# An Antibody Fv Against a DUF6894 Protein, Substitution by Substitution

One aspartate stood out in this site. It sat on a helix, in a run of acidic side chains, and the starting antibody met it with hydrogen bonds from the backbone of CDR-H3. It belonged to our target, a DUF6894 domain-containing protein from Hyphomicrobiales, of which this sequence may be a single domain. Every structure and every effect on binding here came from computation, and none from an experiment.

The target: MKRYYFDLYNGDGLVSDENGQLFESPEQARAEAIRILHDIARDEMPDRDLVKITLKMRDTGGTQVLEASLTLNAAWTA

The starting Fv: VH: QVQLQESGAEVMKPGASVKISCKATGYTFTDFDIEWMKQRPGGGLEYIGEIDPEDGSTYYNEKFKGKATFTADTSSNTAYMQLSSLTSEDSAVYYCARRSYTFKYWGQGTTLTVSS VL: DIELTQSPATLSVTPGDSVSLSCRASQSVSFSLHWYQQKSHEPPRLLIKYAKQLASGIPSRFSGSGSGTDFTLSINSVETEDFGMYFCGQRAGDTSTFGGGTKLEIK

Co-folded model of the target and the binder:
Amino acid sequence: MKRYYFDLYNGDGLVSDENGQLFESPEQARAEAIRILHDIARDEMPDRDLVKITLKMRDTGGTQVLEASLTLNAAWTA
Amino acid sequence: QVQLQESGAEVMKPGASVKISCKATGYTFTDFDIEWMKQRPGGGLEYIGEIDPEDGSTYYNEKFKGKATFTADTSSNTAYMQLSSLTSEDSAVYYCARRSYTFKYWGQGTTLTVSS
Amino acid sequence: DIELTQSPATLSVTPGDSVSLSCRASQSVSFSLHWYQQKSHEPPRLLIKYAKQLASGIPSRFSGSGSGTDFTLSINSVETEDFGMYFCGQRAGDTSTFGGGTKLEIK
Repeated sequence: MKRYYFDLYNGDGLVSDENGQLFESPEQARAEAIRILHDIARDEMPDRDLVKITLKMRDTGGTQVLEASLTLNAAWTA
Repeated sequence: QVQLQESGAEVMKPGASVKISCKATGYTFTDFDIEWMKQRPGGGLEYIGEIDPEDGSTYYNEKFKGKATFTADTSSNTAYMQLSSLTSEDSAVYYCARRSYTFKYWGQGTTLTVSS
Repeated sequence: DIELTQSPATLSVTPGDSVSLSCRASQSVSFSLHWYQQKSHEPPRLLIKYAKQLASGIPSRFSGSGSGTDFTLSINSVETEDFGMYFCGQRAGDTSTFGGGTKLEIK
């Protein structure tokens, strides 16, 4: 079991995770990070034409061990 | 725009069953789960569970297993919750919501009154 | 399940007062704590997402702080339309829980 911390970056700023979550493996933590990112993007993207959402995963030493991003840029071309 | 329209208020007798509907418009119905919540008068919200309209799979909070049953009809873009064996403890407002990380889209609520 | 405990149960204030509402989680929910306003006979309305970020269309007198287990909703200079119920809610994995609510009422 290892503790990982998720930090959210979106157009409204940074939200830092100060408590973290326990996972059985870094692979499980990565899967959770990607799931959270996807869920947040579904909430945010339908309401905006330009969205960048980044989720960063840190270990207990404060080292960033994963970064995952989704970007939407929608524009009328006609 | 995303809208969830619930069925009207119900007055039921103990022991009966009731089916509450939640019609979705403004988005692709099968893309999101429909969640259900209960709110007793003056109380907080309780999560009942959810249904995936794409394949009909369901999740129920342990407190509501055997009480609530979810279905969805993709031809009418409508989710349903059936509550069985009604008691006065089931008197509440019931909300449907489109699953989201922040619980952003809610139905208007269906008031259920169970009285003898 | 993760329990969310809100306090106080009721706050009686005069318009223009500033208030803080508390939500405590039985275990860490990271930033996955959201605040909702509910007026009589209406569904909840999202106020604060991810503990600290103002939801779209919400006045800047609302703010959120905290992380992990201890969270605060603040209303700077309460207006008459702010009276009603306030809930915290969280989603961890496939389960969701809500606090019991704080009633904000006119003194």

Numbering ran sequentially along each chain, without an antibody scheme. I will mark antibody residues VH or VL, so unmarked residues belong to the target.

At the outset, VH lay along the helical face, against Asp39, Arg42 and that aspartate, Asp43. VL covered a hydrophobic patch around Leu8 and Val15 and reached the nearby polar loops. Each design was made from the best one so far, the incumbent, and compared with it.

## 1. VH Tyr101→Asn

We began in CDR-H3, where the ring of VH Tyr101 rested against Ile36, Asp39 and Ile40 and its backbone hydrogen-bonded to Asp43. Relative to the incumbent, VH Tyr101→Asn was predicted to bind about the same. Asparagine gave up the isoleucines, kept the bond to Asp43 and added one to the backbone of Asp39. Polar contact may have compensated for lost packing. Tyrosine stayed.

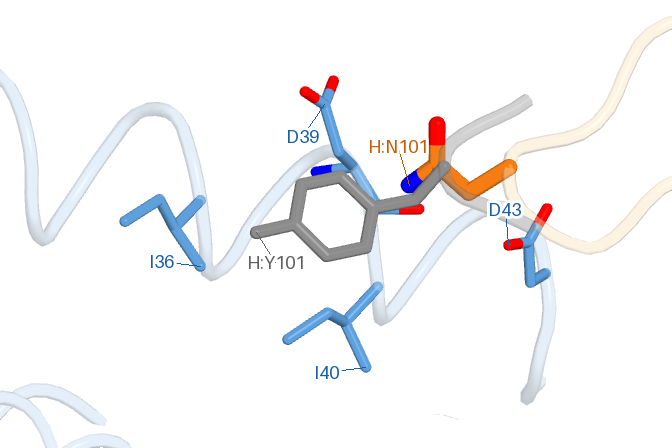
VH Tyr101→Asn is shown beside Ile36, Asp39, Ile40 and Asp43, with the old side chain gray, the new one orange and target residues blue. Throughout, dashed lines are the polar contacts of just the one model drawn; only those that persist from model to model count as bonds in the text.

## 2. VH Arg99→Leu

VH Arg99, in the same loop, formed a salt bridge with Asp39 but also lay near the positive charge of Arg35. With leucine there, computed affinity roughly matched the incumbent's. The variant could not be placed reliably on the target, so its contacts offered no explanation. Arginine was retained.

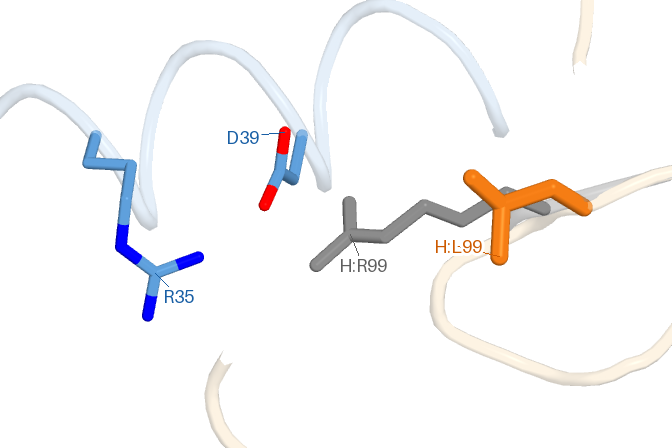
VH Arg99→Leu is shown with target Arg35 and Asp39.

## 3. VH Arg99→Lys/VL Gly93→Ala

This design changed that same bridging arginine along with VL Gly93, a CDR-L3 residue that only grazed Arg35. The pair made predicted binding essentially no different. Neither new residue held a lasting contact. Perhaps the attraction and repulsion felt by VH Arg99 nearly cancelled, which would fit the leucine result too. Neither substitution was kept.

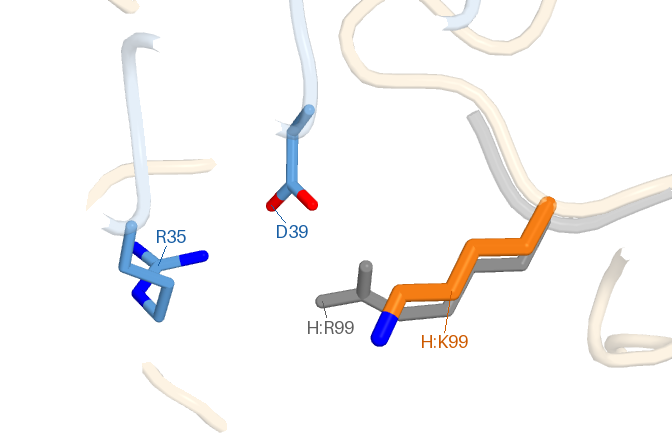
VH Arg99→Lys is shown with target Arg35 and Asp39.

## 4. VL Gly93→Arg

Next, the glycine at the fringe of Arg35 received a long, charged side chain. The VL Gly93→Arg variant was predicted to bind the target better. The arginine hydrogen-bonded to the backbone of Leu22, in a strand. Reach probably mattered, since neither glycine nor alanine could span that gap. This became the incumbent.

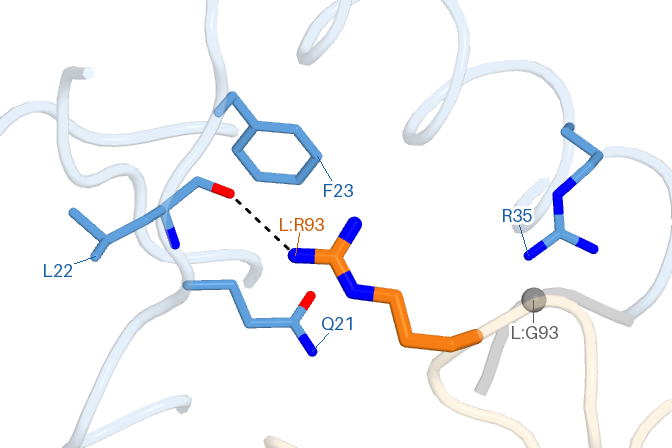
VL Gly93→Arg is shown with target Gln21, Leu22, Phe23 and Arg35.

## 5. VH Phe32→Tyr

Over in CDR-H1, VH Phe32 leaned against Arg42. With tyrosine, modelled engagement with the target remained steady. The ring met Arg42 as before, and the added hydroxyl apparently found no partner. Phenylalanine stayed.

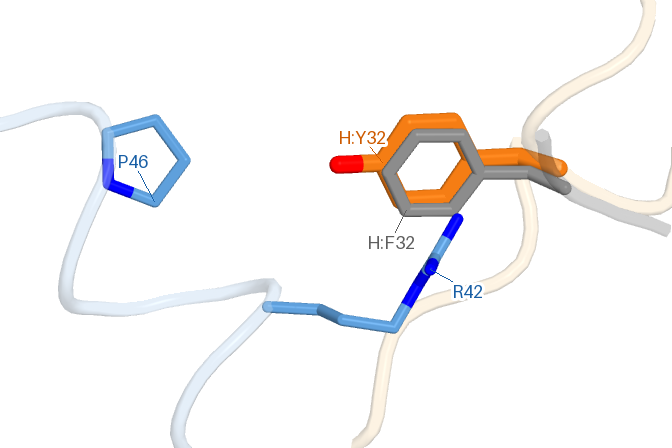
VH Phe32→Tyr is shown with target Arg42 and Pro46.

## 6. VL Arg91→Ala

VL Arg91, in CDR-L3, had only a glancing contact with Arg35. Relative to the incumbent, the alanine variant was predicted to bind worse. Alanine made no stable contact, and elsewhere the VH Arg99 salt bridge disappeared, as did a hydrogen bond from VL Ser28 to the Gly20 backbone. The arginine may have supported the surrounding loops, since its own contact hardly explained the loss. It was retained.

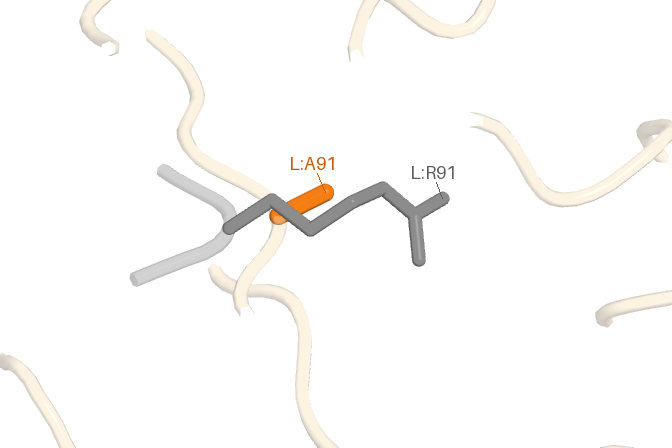
VL Arg91→Ala is shown with the old binder laid onto the new pose and no target residue near enough to draw.

## 7. VL Ser30→Tyr/Gln53→Lys

VL Ser30, in CDR-L1, hydrogen-bonded to Asp17. VL Gln53, in CDR-L2, hydrogen-bonded to Asn10 and lay against Asp12 and Val15. With both replaced, computed affinity fell far below the incumbent's. No trustworthy pose emerged. Tyrosine may have crowded the serine's space, or lysine may have suited Asn10 poorly, but the pair could not be separated. Both were dropped.

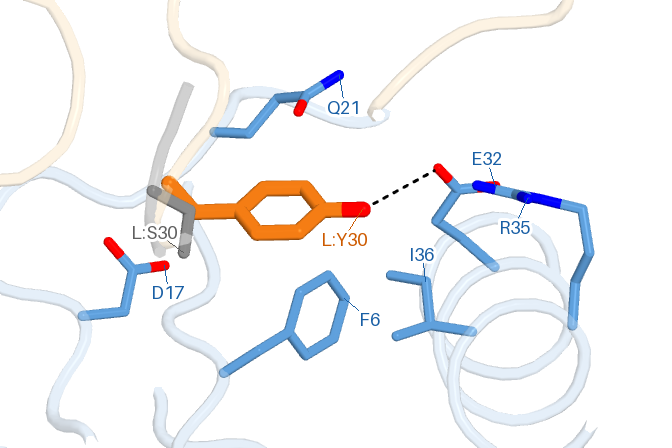
VL Ser30→Tyr is shown with target residues including Phe6, Asp17, Gln21 and Ile36.

## 8. VH Ser100→Gly/VL Asp94→Asn

VH Ser100 brushed Asp43 from CDR-H3, while VL Asp94, in CDR-L3, had no consistent target contact. Together, the substitutions made predicted binding stronger. Glycine still only skimmed Asp43, but asparagine settled against Arg35, and VL Arg93 gained a hydrogen bond to Gln21. Shedding a negative charge near an acidic site may have helped, as may a more flexible CDR-H3. Neither was tested alone, and both went forward.

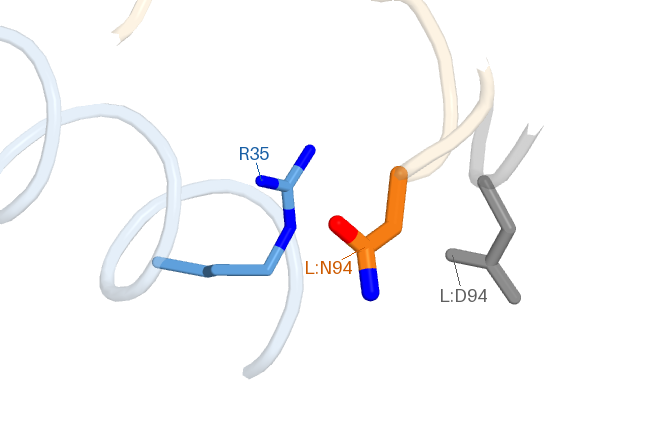
VL Asp94→Asn is shown with target Arg35.

## 9. VL Ser30→Thr

VL Ser30 now touched Gln21 as well as hydrogen-bonding to Asp17. The threonine variant was expected to bind the target worse. It touched both residues but lost the hydrogen bond, plausibly because the extra methyl group turned the hydroxyl away. Serine stayed.

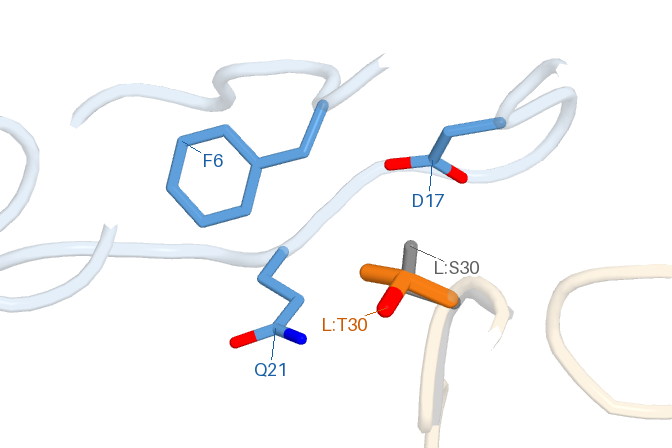
VL Ser30→Thr is shown with target Phe6, Asp17 and Gln21.

## 10. VH Phe32→Tyr

This substitution returned on the newer incumbent, where VH Phe32 still rested on Arg42. Predicted engagement again held about level. Tyrosine simply reproduced the ring contact, suggesting that its hydroxyl added little, and it was not kept.

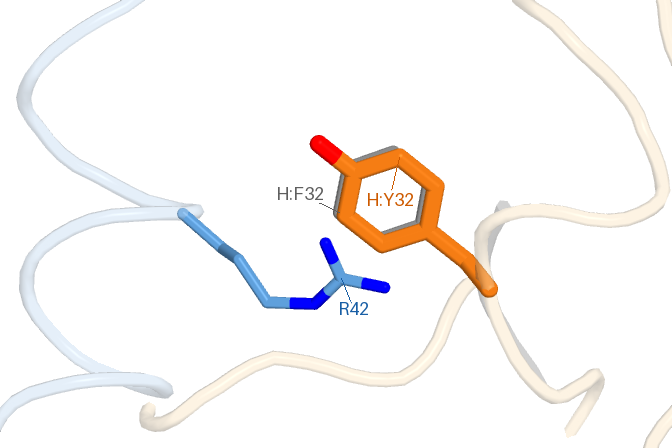
VH Phe32→Tyr is shown with target Arg42.

## 11. VH Phe32→Tyr/VL Ala92→Tyr

Here the same change beside Arg42 was paired with one at VL Ala92, which scarcely reached Gln21 from CDR-L3. Relative to the incumbent, the pair was predicted to bind better. VL Tyr92 lay against Gln21 and hydrogen-bonded to it, while VL Arg93 let go of Gln21 and met Phe23. VH Tyr32 now bonded to the Arg42 backbone.

Because the VH substitution alone had been neutral on this background, VL Tyr92 was the likelier source of the gain, though the two may have cooperated. Both were carried forward.

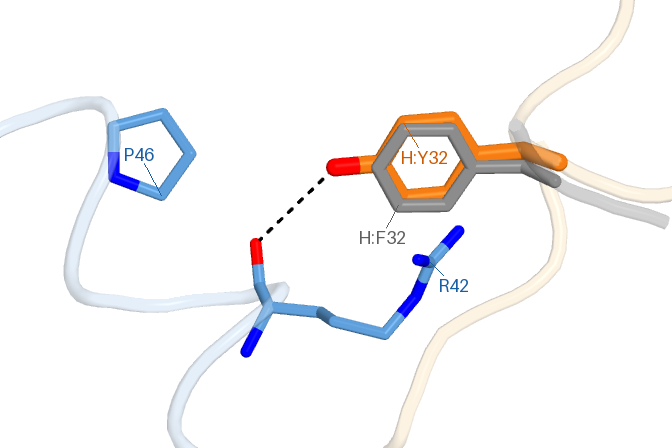
VH Phe32→Tyr is shown with target Arg42 and Pro46.

## 12. VH Gly100→Trp

VH Gly100 made only marginal contact with Asp43. With tryptophan, computed affinity decreased sharply, and the model found no dependable pose. Serine and glycine had both been accommodated, so the likely trouble was bulk, right beside the residues that held Asp43. Glycine stayed.

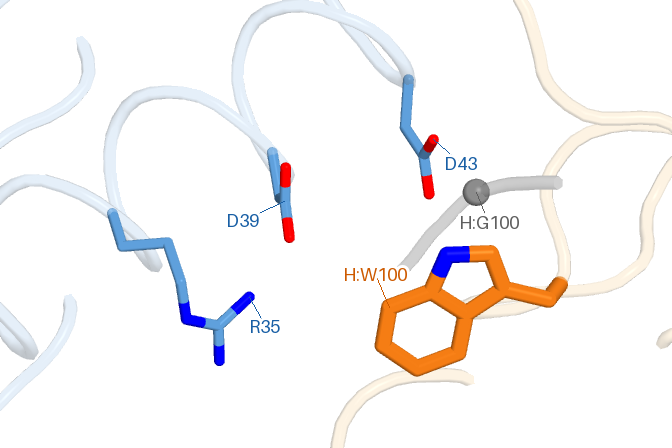
VH Gly100→Trp is shown near Arg35, Asp39 and Asp43, with the variant laid onto the earlier design's pose.

## 13. VH Tyr32→Asp

VH Tyr32 lay against Arg42 and hydrogen-bonded to its backbone. Replacing it with aspartate made predicted binding stronger. Aspartate stayed in contact with Arg42 and formed a salt bridge with it, while VH Arg99 regained its bridge to Asp39 and VH Tyr101 made a backbone bond to that residue. A complementary charge apparently served Arg42 better than either aromatic ring had. This became the incumbent.

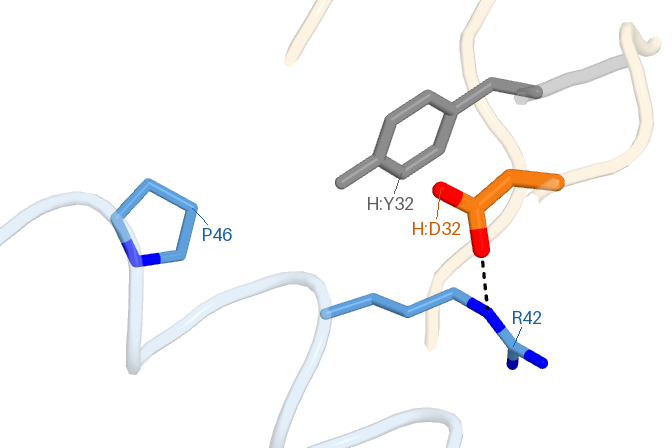
VH Tyr32→Asp is shown with target Arg42 and Pro46.

## 14. VL Ser28→Asn

VL Ser28, in CDR-L1, lightly touched Asn19. The asparagine variant was predicted to bind about equally. It rested against Asn19 and hydrogen-bonded to the Gly20 backbone, but such contacts at the rim may be worth little more than the water they displace. Serine was retained.

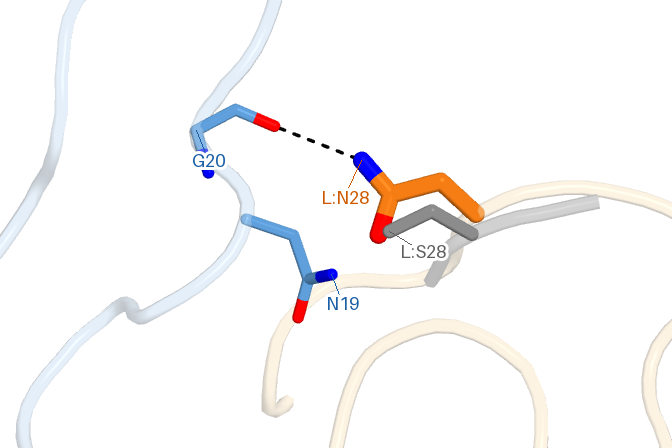
VL Ser28→Asn is shown with target Asn19 and Gly20.

## 15. VL Val29→Ser

Its neighbour, VL Val29, made no persistent contact with the target. With serine there, modelled engagement faded steeply. The new residue just grazed Asn19, while VL Ser30 lost its bond to Asp17 and VL Lys49 lost its salt bridge to Asp12. Valine probably anchored CDR-L1 from within, as a hydrophobic residue at this position often does. It stayed.

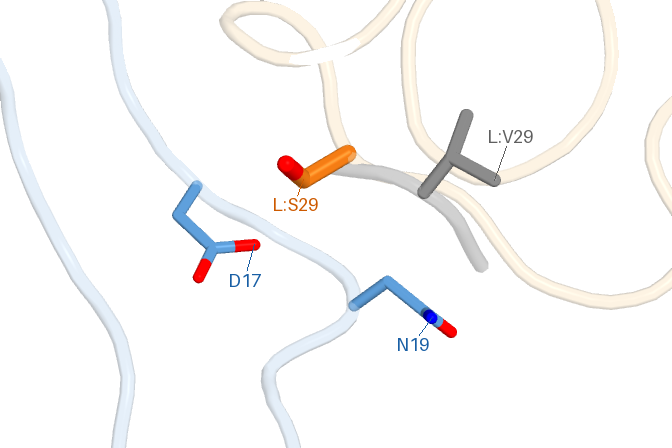
VL Val29→Ser is shown near Asp17 and Asn19, with the old binder laid onto the new pose.

## 16. VL Ser30→Asn/Tyr50→Trp

VL Ser30 bonded to Asp17, and VL Tyr50, in CDR-L2, covered Leu8, Val15, Ile40 and Glu44, hydrogen-bonding to the glutamate. Relative to the incumbent, the double substitution was predicted to bind far worse. Asparagine bonded to Asp17 and Gln21, but tryptophan lost Val15 and Glu44. The pose shifted, and VH Asp32 no longer rested against Arg42. The larger ring may have displaced the Fv, though neither substitution was isolated. Both were discarded.

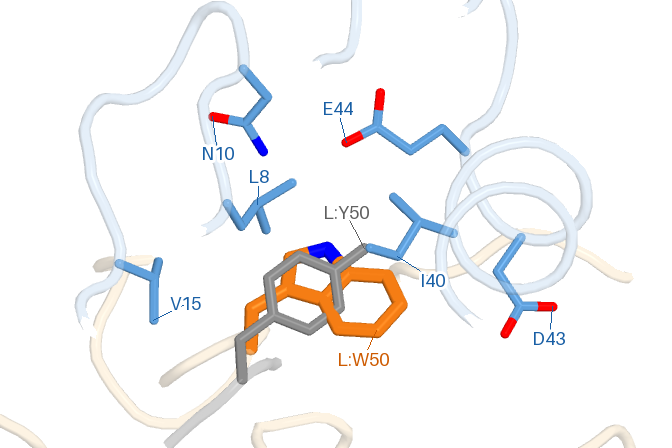
VL Tyr50→Trp is shown with target residues including Leu8, Val15, Ile40 and Glu44.

## What this target wanted

The best design overall was design 13, carrying VH Phe32→Asp/Ser100→Gly and VL Ala92→Tyr/Gly93→Arg/Asp94→Asn. It was predicted to bind far better than the starting Fv, with a confidently modelled interface.

Its sequence: VH: QVQLQESGAEVMKPGASVKISCKATGYTFTDDDIEWMKQRPGGGLEYIGEIDPEDGSTYYNEKFKGKATFTADTSSNTAYMQLSSLTSEDSAVYYCARRGYTFKYWGQGTTLTVSS VL: DIELTQSPATLSVTPGDSVSLSCRASQSVSFSLHWYQQKSHEPPRLLIKYAKQLASGIPSRFSGSGSGTDFTLSINSVETEDFGMYFCGQRYRNTSTFGGGTKLEIK

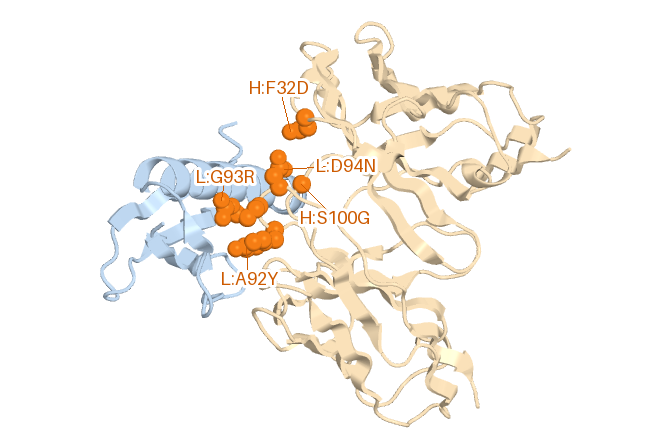
The whole final complex is shown with the target pale blue, the binder pale orange and side chains that differ from the start as orange spheres.

On the helical face, the predictions favored an acidic side chain at VH 32, opposite Arg42, and a small one at VH 100. Asp43 was held by the backbone of VH Tyr101 and by VH Thr102, while VH Lys104 paired with Asp47, though the last two were never varied. The side chains at VH 99 and 101 were more forgiving.

Along the strand from Gln21 to Phe23, the predictions favored long side chains able to hydrogen-bond: arginine at VL 93 and probably tyrosine at VL 92. Neutral VL Asn94 sat against Arg35, though it was only tested in a pair. VL Phe31 and VL Tyr50 covered the hydrophobic patch, flanked by VL Lys49 at Asp12 and Glu44, VL Gln53 at Asn10, and VL Ser30 at Asp17.

The predictions argued against bulk at VH 100 and against replacing VL Ser30, where even threonine cost something. Less certainly, they disfavored tryptophan at VL 50 and lysine at VL 53. They also favored leaving VL Val29 and VL Arg91 alone: both had little or no contact with the target, yet seemed to support the residues that did.